Biochemist: The target is a DUF3630 family protein from Pseudomonadota: MAKTYLFLKPSELPLSASDLSAESVSPIGAEEVATCLKQALPSLAWSSPTEASGETENGWVEFSQPGEGSTRSLALRCSLRSDYSSLVQSLCDRFGWVAFDQTPMMFQPHRIPTAV

The starting binder is an antibody Fv: VH: QVQLPESGPRLVKPSETLSLTCSVSGESINKNGRIWTWIRQHPGKGLEWIGNIYPNGDTNYSPSLKTRLTISIDTSKNQFYLRLNSATAADTAVYYCARGDLRFSEESGLTPYIAVWGQGTTVTVSS VL: DIVMTQSPLSLPVTPGEPASISCRSSQSLLNIGGYYSLDWYLQKPGQSPQLLIYLYSNRASGVPDRFSGSGSGTYFTLKISRVEAEDVGVYYCMQNVQKPYTFGQGTKVEIK

Co-folded model of the target and the binder:
């Protein structure tokens, strides 16, 4: 019922999907995520240090980080009925993140999304 | 049903090149989220990952084999290949091609695993 | 390289009894998504390996629920609640967190 994107912070750009590993990805800490999302999406409501939701021009979004000890990724859950690819791309462009959707397609800063 | 028959010579002389073909049937080799993989099983030693190739041609090689190893893909034939130069007796093994899946899960992210194995082909390196 | 160590290497079993196989890694198997990327494979006599468990605890499609996986960090366990004759073969754990991907030595399960 929801579409999910997973954001990662690469150690170097551009990132090949074939190089994806714990060595090629840096942690995204909860403080960094909050700083970035408050800058880009100031209208989000924060229910915890690691969970935020709200309305965007693309539709409703829910951001979360999995587990207390896992800070390597950021999840975006959103509606299947809307196209969030421009929002995802803009976050990648702005913060130097890569993202994956469920097909999977890979988003990178300033690059057209590519199939994995 | 996806099937991955391996083919190639069963006997290879020392110093020659070991060459194998994996013919992918039941789906396109270009399908998203596939990681085409070679694994071998040495007599009495268990399983060893050799390397893989993505549909776009990107490869990863086991460091112990990297200097002798080439994995390639031909999307028009729906096949991928293993070449291992300068074969020695230590390369004697059953060779498997396999389909690795890179799957997305909301709870676990991207998770690679080996979903489908070929039947295996025995290659002996001997004079 | 991450070294994967299985115990026991040989496991004679009586049908109907439980069985347990352990797998220890030289480093944490936590993947970038925050889950342990440890898989279990079974190679029945004369066959290719087949996937039993992925992400340490998830059964692959068609795998009976008598198989279960658990663990964390560097220590993982495969359990068979009631062994059946068809469960004989060699069981391998595998990590796919860090290249080169590596397997345990195998545990041979056989009817005693």
């Amino acid at each position: 019922m929801a579409k999910t994107y997973l954001f990662l912070k690469p150690s170097e750009l551009p990132l090949s999907a074939s190089d994806l590993s714990a060595e090629s990805v840096s942690p995204i800490g909860a403080e960094e995520v909050a700083t970035c999302l408050k800058q880009a999406l100031p209208s989000l409501a924060w229910s915890s240090p690691t969970e935020a939701s709200g309305e965007t021009e693309n539709g409703w979004v829910e951001f979360s980080q999995p587990g207390e000890g896992s800070t390597r990724s950021l999840a975006l859950r959103c509606s299947l009925r809307s196209d969030y690819s421009s929002l995802v791309q803009s976050l990648c462009d702005r913060f130097g993140w890569v993202a994956f959707d469920q097909t999977p397609m890979m988003f990178q800063p300033h690059r057209i999304p590519t199939a994995v | 049903q996806v099937q991955l028959p391996e083919s190639g010579p069963r006997l290879v002389k020392p110093s020659e090149t070991l060459s194998l073909t994996c013919s992918v049937s039941g789906e396109s080799i270009n399908k998203n989220g596939r990681i085409w993989t070679w694994i071998r099983q040495h007599p009495g030693k268990g399983l060893e990952w050799i390397g893989n190739i993505y549909p776009n041609g990107d490869t990863n090689y086991s460091p112990s084999l990297k200097t002798r190893l080439t994995i390639s893909i031909d999307t028009s034939k729906n096949q991928f290949y293993l070449r291992l130069n300068s074969a020695t007796a230590a390369d004697t093994a059953v060779y498997y091609c396999a389909r690795g899946d890179l799957r997305f899960s909301e709870e676990s992210g991207l998770t690679p695993y080996i979903a489908v194995w070929g039947q295996g082909t025995t290659v002996t390196v001997s004079s | 390289d991450i070294v994967m160590t299985q115990s026991p290497l040989s496991l004679p079993v009586t049908p109907g009894e439980p069985a347990s196989i352990s797998c220890r890694s030289s480093q944490s198997l936590l993947n970038i998504g925050g889950y342990y990327s440890l898989d279990w494979y079974l190679q029945k006599p004369g066959q290719s390996p087949q996937l039993l468990i992925y992400l340490y605890s998830n059964r692959a499609s068609g795998v009976p629920d008598r198989f279960s996986g658990s663990g964390s960090g560097t220590y993982f366990t495969l359990k068979i609640s009631r062994v059946e004759a068809e469960d004989v073969g060699v069981y391998y754990c595998m990590q796919n967190v860090q290249k080169p991907y590596t397997f345990g030595q195998g545990t041979k399960v056989e009817i005693k």

Structural biologist: Every structure and change in binding here is predicted, not measured.

Biochemist: I number each chain sequentially, with H: for heavy, L: for light and no prefix for the target. The first candidate changes H:asparagine 32 to leucine and L:glutamine 98 to glutamate. H:Asn32, in CDR-H1, grazes Thr103, Pro104, Met105 and Ala115; L:Gln98, in CDR-L3, has no stable contact. Is binding lost?

Structural biologist: Yes, predicted binding declines sharply. The complex cannot be modelled reliably, so neither edit can be singled out. The starting design remains the incumbent.

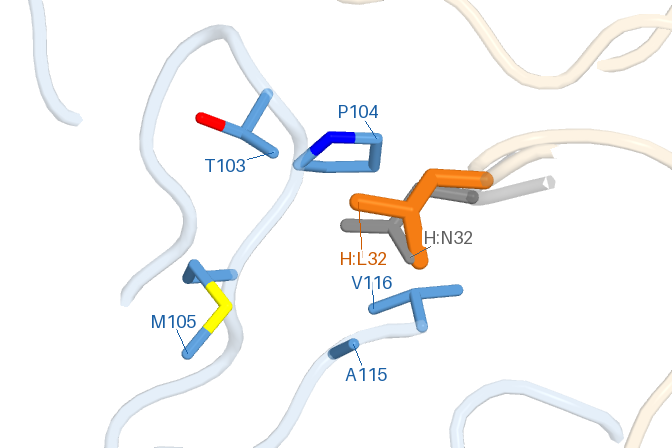
H:asparagine 32 to leucine beside Pro104 and Ala115, with the old side chain gray, the new one orange and target residues blue. In every panel, a dashed line is a polar contact in that particular model; some don't hold up in repeat predictions, and the text doesn't count them.

Biochemist: In CDR-H2, H:Asn60 hydrogen-bonds to the Ser18 backbone. Does changing H:asparagine 60 to tyrosine make a poorer binder?

Structural biologist: Yes, a poorer one in the prediction. Tyrosine packs against and hydrogen-bonds to Ser18 and Asp19, but H:Tyr54 loses Ala17. The bulky ring may disturb the fit along this target loop.

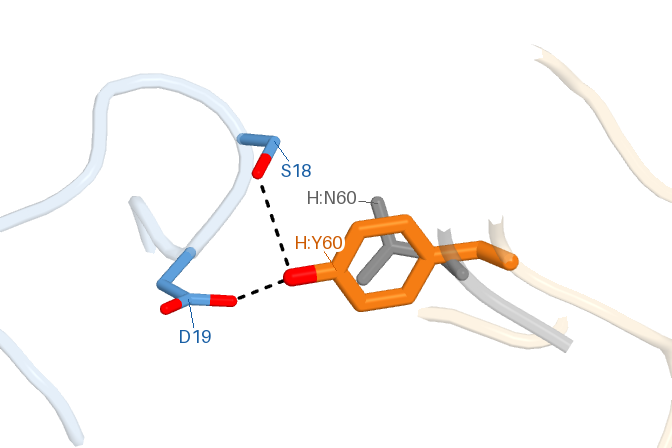
H:asparagine 60 to tyrosine, with Ser18 and Asp19.

Biochemist: H:Tyr54, also in CDR-H2, rests against Ala17 and Ser18. Is H:tyrosine 54 to aspartate expected to enhance or reduce affinity?

Structural biologist: It is expected to reduce it. Aspartate only brushes Ser16 and Ser18. New contacts elsewhere, including a salt bridge from L:Lys99 to Asp19, apparently cannot replace the ring's packing.

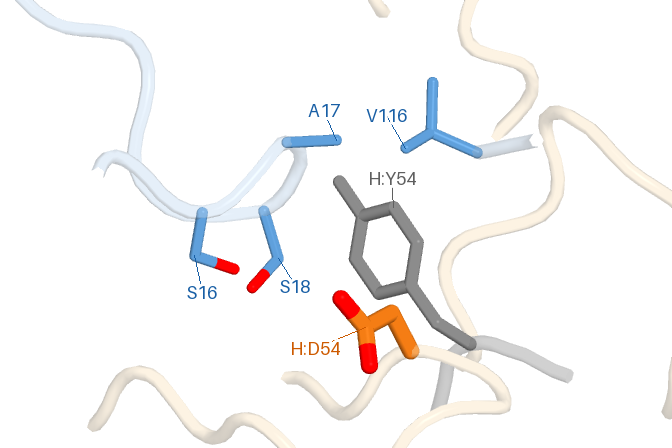
H:tyrosine 54 to aspartate, with Ser16, Ala17 and Ser18.

Biochemist: H:Phe104, in CDR-H3, lies against Thr4, Tyr5, Leu6, Asp101 and Gln102, while L:Lys99, in CDR-L3, hydrogen-bonds to the Ser18 backbone. I'm curious whether H:phenylalanine 104 to methionine with L:lysine 99 to phenylalanine holds the target more firmly.

Structural biologist: No, about as firmly, as modelled, so the incumbent stays. Methionine keeps those neighbours and adds Phe100, while L:Phe99 loses the hydrogen bond. The edits could each be neutral or could cancel.

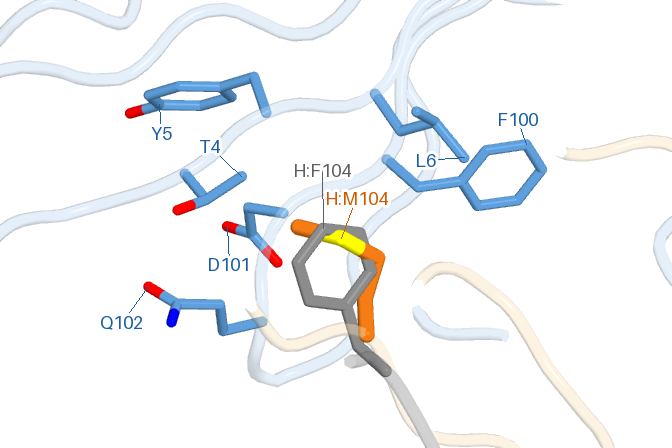
H:phenylalanine 104 to methionine, with Thr4, Tyr5, Leu6 and Phe100.

Biochemist: H:Asn32 only skims the Pro104 region, as L:Gly33 in CDR-L1 does Pro66. Determine whether binding rises after H:asparagine 32 to serine with L:glycine 33 to leucine.

Structural biologist: Yes, predicted binding rises greatly, and both edits carry forward. H:Ser32 hydrogen-bonds to the backbones of Pro104 and Val116 and packs against Pro104 and Ala115. L:Leu33 leans on Arg72, and its backbone and that of L:Ile32 bond to Ser70. A small hydroxyl plausibly fits close to the target backbone while leucine adds surface, but the credit cannot be divided.

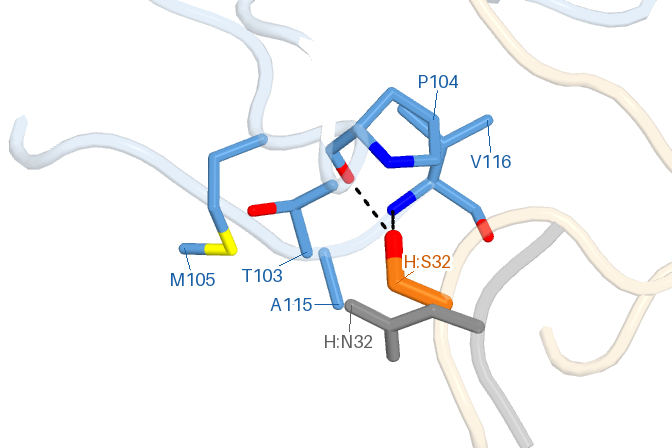
H:asparagine 32 to serine, with Pro104, Ala115 and Val116.

Biochemist: H:Pro55, in CDR-H2, scarcely reaches Val116. Is binding lost with H:proline 55 to isoleucine?

Structural biologist: No, the prediction is a gain, and this becomes the incumbent. Isoleucine packs against Ala115 and Val116, probably giving these nonpolar terminal residues a better hydrophobic partner.

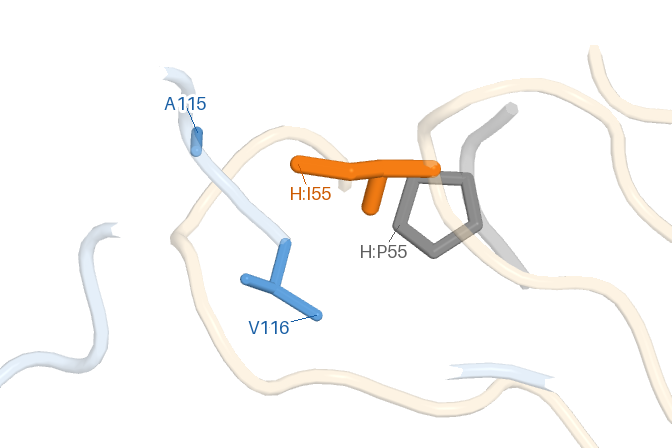
H:proline 55 to isoleucine, with Ala115 and Val116.

Biochemist: H:Gly33, in CDR-H1, shares a backbone-to-backbone hydrogen bond with Val116. Is the H:glycine 33 to arginine candidate a poorer binder than the incumbent?

Structural biologist: Yes, it is predicted to be far poorer. Arginine lies against Thr103 and Pro104, but the Val116 bond disappears, along with both hydrogen bonds from H:Ser32. There seems to be no room for a large side chain without displacing the loop.

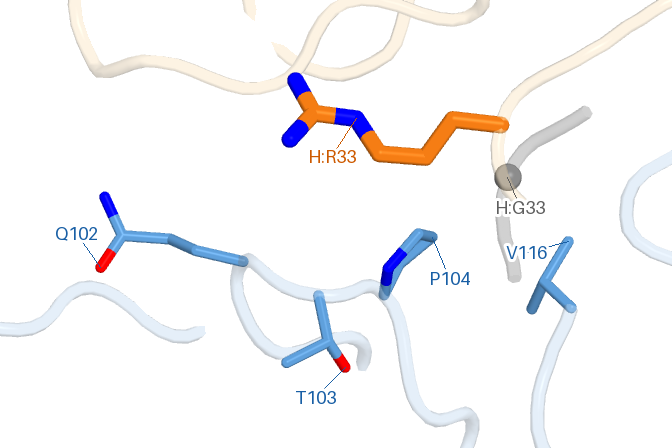
H:glycine 33 to arginine, with Thr103, Pro104 and Val116.

Biochemist: In CDR-L1, L:Ile32 touches Leu20, Ser21, Ala22, Val25 and Arg72 and bonds to Ser70, while L:Gly34 pairs backbones with Glu68. Is L:isoleucine 32 to lysine with L:glycine 34 to lysine expected to enhance or reduce affinity?

Structural biologist: It is expected to reduce it greatly. The binder shifts: L:Lys32 meets Ala22 and Glu23, L:Lys34 has no lasting contact, and H:Gly33 and H:Ile55 lose the target's terminus. Long, charged side chains probably fit poorly here, though either edit could be responsible.

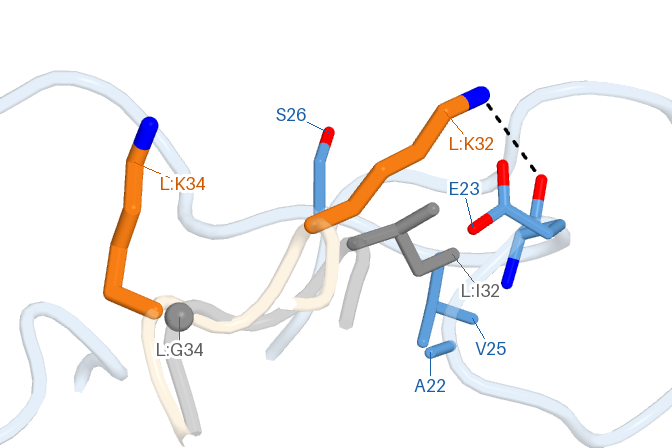
L:isoleucine 32 to lysine and L:glycine 34 to lysine, with Ala22, Glu23 and Val25, and the old binder laid onto the new pose.

Biochemist: H:Tyr54 sits against Ala17 and Ser18 in the incumbent. I'd appreciate your insight on whether H:tyrosine 54 to arginine leaves the target more firmly bound.

Structural biologist: No, less firmly, by prediction. Arginine hydrogen-bonds to Ser16 and Ser18, but H:Ile55 loses its packing and H:Asp58 loses a bond to Ser18. The new polar contacts seem to come at the neighbours' expense.

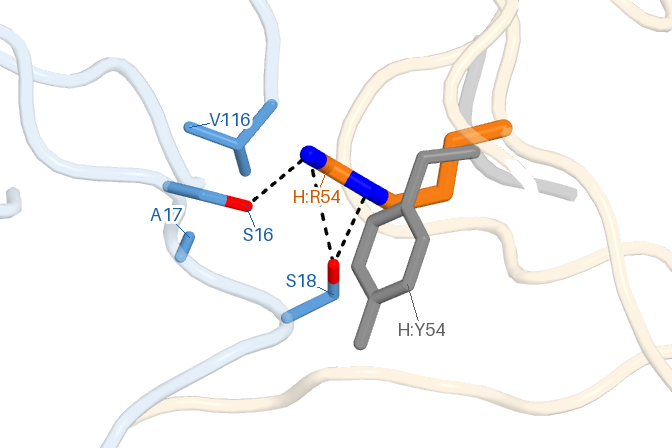
H:tyrosine 54 to arginine, with Ser16, Ala17 and Ser18.

Biochemist: H:Asn56, in CDR-H2, makes only glancing contact with Ser16. Determine whether binding rises after H:asparagine 56 to threonine.

Structural biologist: No, computed binding stays about flat, and the edit is not kept. Threonine packs against Val116, which may add little because other binder residues already engage it.

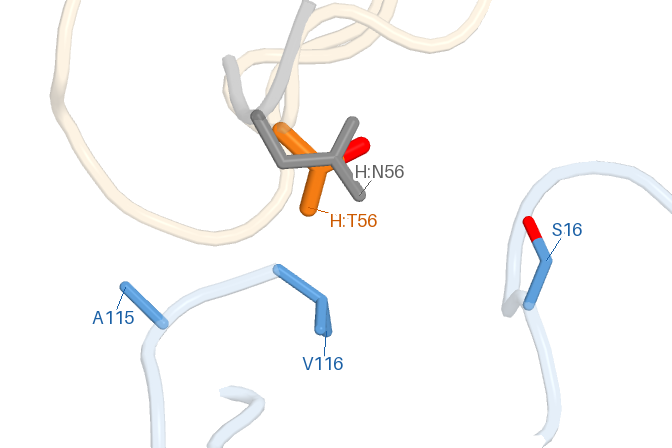
H:asparagine 56 to threonine, with Ser16 and Val116.

Biochemist: Is binding lost with H:tyrosine 54 to histidine, which swaps the ring on Ala17 and Ser18 for a smaller one?

Structural biologist: Yes, modelled binding declines. Histidine instead packs against Val116 and bonds to its backbone, while H:Ser32 loses both hydrogen bonds. Taken with aspartate and arginine, this suggests tyrosine is better shaped to cover Ala17 and Ser18 without upsetting its neighbours.

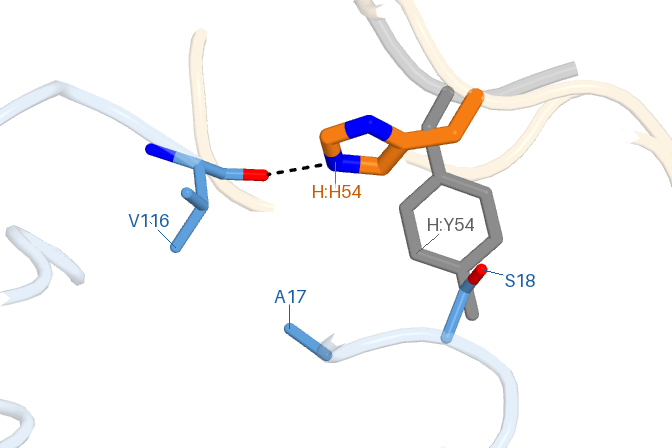
H:tyrosine 54 to histidine, with Ala17, Ser18 and Val116.

Biochemist: H:Phe104 now contacts Thr4, Tyr5, Leu6 and Gln102. Does H:phenylalanine 104 to leucine give a poorer binder?

Structural biologist: No, a better predicted binder, and the new incumbent. Leucine keeps those contacts and adds Asp101, and H:Leu110 reaches Leu6, although CDR-L1 loses contacts with Glu68, Ser70 and Arg72. A compact, branched side chain may sit better on this strand. Methionine covers similar ground, but its accompanying edit clouds the comparison.

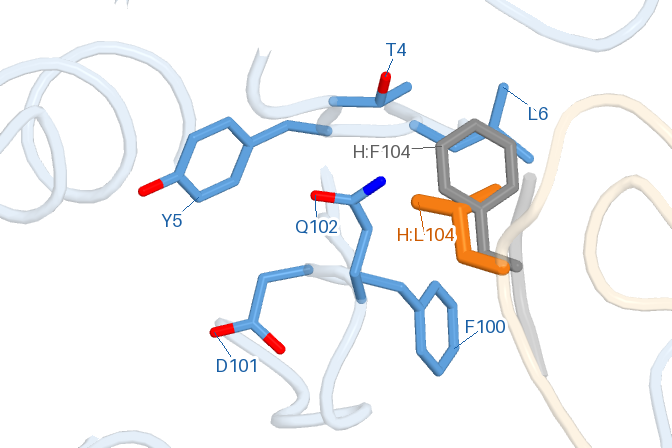
H:phenylalanine 104 to leucine, with Thr4, Tyr5, Leu6 and Asp101.

Biochemist: L:Ile32 nestles among Leu20, Ser21, Ala22, Val25 and Arg72. Is L:isoleucine 32 to valine expected to enhance or reduce affinity?

Structural biologist: It is expected to do neither, so isoleucine stays. Valine gives up Leu20 and Val25, but its backbone bonds to Ser70, and its neighbours pick up Gly67, Glu68 and Arg72. The gains and losses plausibly balance.

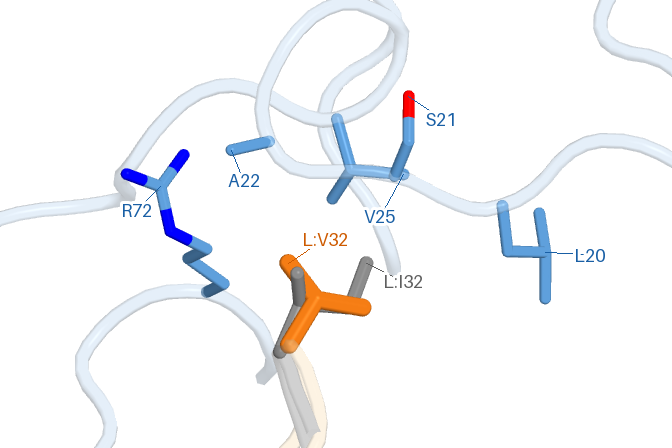
L:isoleucine 32 to valine, with Leu20, Ala22, Val25 and Arg72.

Biochemist: Neither H:Pro112 in CDR-H3 nor L:Asn31 in CDR-L1 consistently touches the target. I'm curious whether H:proline 112 to leucine with L:asparagine 31 to aspartate leaves it more firmly bound.

Structural biologist: Yes, more firmly in the model, and both edits are kept. Neither new residue makes a stable contact, so direct interactions don't explain it. Elsewhere, H:Tyr54 and H:Leu102 gain Val116 and H:Leu104 gains Phe100, while H:Asp58 loses Ser18 and H:Leu110 loses Leu6. Either edit might alter how the loops settle.

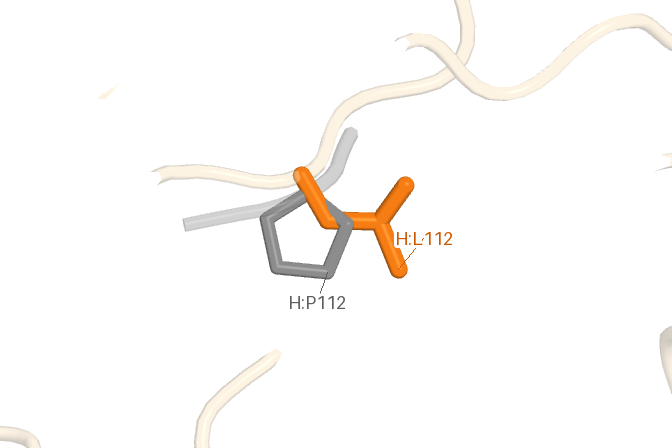
H:proline 112 to leucine, with no target residue close enough to draw.

Biochemist: H:Glu106, in CDR-H3, packs against Arg77 and forms a salt bridge with it. Determine whether binding rises after H:glutamate 106 to tyrosine.

Structural biologist: No, predicted binding is roughly level, and glutamate stays. Tyrosine hydrogen-bonds to Ser64 and lies against Pro66, Ala75 and Arg77, which seems to offset the lost charge pair.

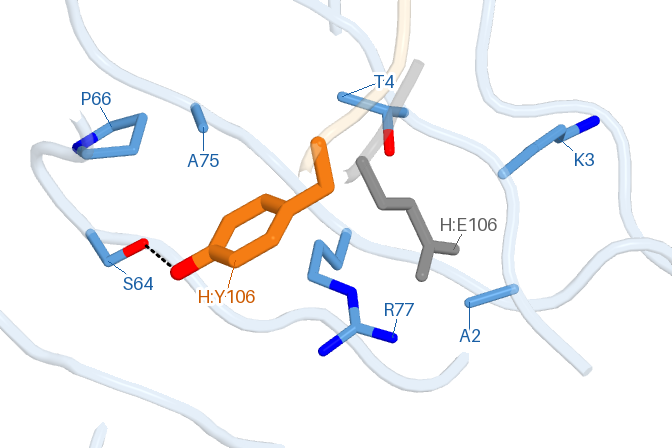
H:glutamate 106 to tyrosine, with Ser64, Pro66, Ala75 and Arg77.

Biochemist: H:Leu102, also in CDR-H3, presses against Val116. Is binding lost with H:leucine 102 to isoleucine?

Structural biologist: Yes, computed binding declines. Isoleucine only grazes Pro104 and Val116, and CDR-L1 loses contacts with Glu68, Ser70 and Arg72. Branching nearer the backbone probably spoils the fit, despite the similar size.

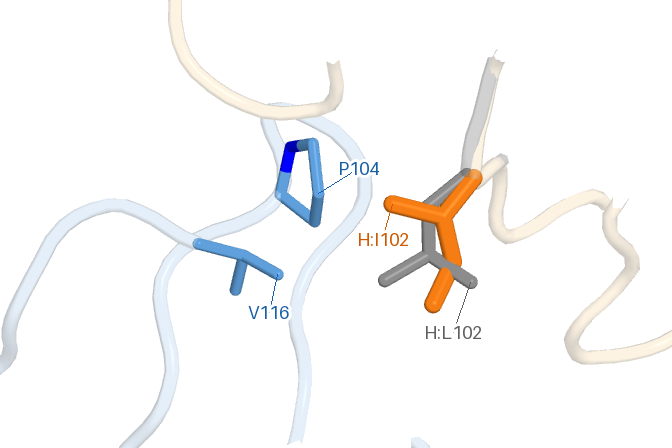
H:leucine 102 to isoleucine, with Pro104 and Val116.

Biochemist: Which design is best overall?

Structural biologist: The one carrying H:Ser32, H:Ile55, H:Leu104, H:Leu112, L:Asp31 and L:Leu33. It is predicted to bind far better than the start, with a confidently modelled interface.

Its sequence is: VH: QVQLPESGPRLVKPSETLSLTCSVSGESINKSGRIWTWIRQHPGKGLEWIGNIYINGDTNYSPSLKTRLTISIDTSKNQFYLRLNSATAADTAVYYCARGDLRLSEESGLTLYIAVWGQGTTVTVSS VL: DIVMTQSPLSLPVTPGEPASISCRSSQSLLDILGYYSLDWYLQKPGQSPQLLIYLYSNRASGVPDRFSGSGSGTYFTLKISRVEAEDVGVYYCMQNVQKPYTFGQGTKVEIK

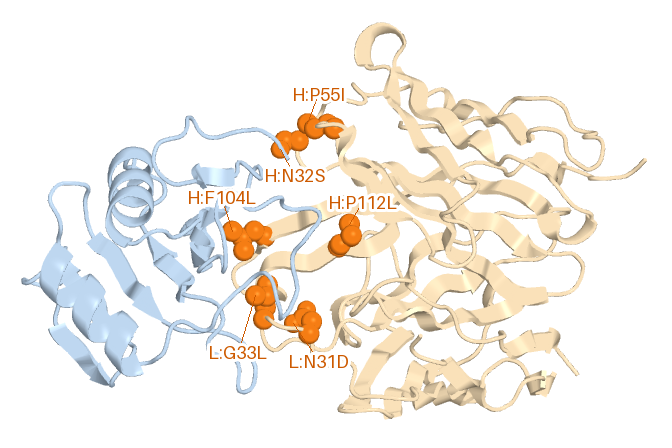
The whole final complex, with the target pale blue, the binder pale orange and side chains that differ from the start as orange spheres.

Biochemist: What does this target want from a binder?

Structural biologist: The predictions favor small residues beside its exposed backbone and well-fitted nonpolar ones on its packing surfaces. Around Pro104, Ala115 and Val116, that means H:Ser32 and H:Gly33 for hydrogen bonds, with H:Ile55 and H:Leu102 for packing. Over Thr4, Tyr5, Leu6 and Phe100, they prefer H:Leu104 to phenylalanine. The loop from Ser16 to Ser18 suits the H:Tyr54 ring, flanked by hydrogen bonds from H:Asp58, H:Asn60 and L:Lys99.

Near Arg72, they favor isoleucine or valine at L:32, with L:Leu33 alongside and L:Gly34 bonding to the Glu68 backbone. Arg77 accepts glutamate or tyrosine at H:106. H:Leu112 and L:Asp31 help as a pair, apparently indirectly.

The predictions argue against arginine at H:33, tyrosine at H:60, isoleucine at H:102, and aspartate, arginine or histidine at H:54. They also disfavor the two CDR-L1 lysines together, and H:Leu32 combined with L:Glu98. Across these candidates, a new contact often fails to help when it costs the neighbouring residues theirs.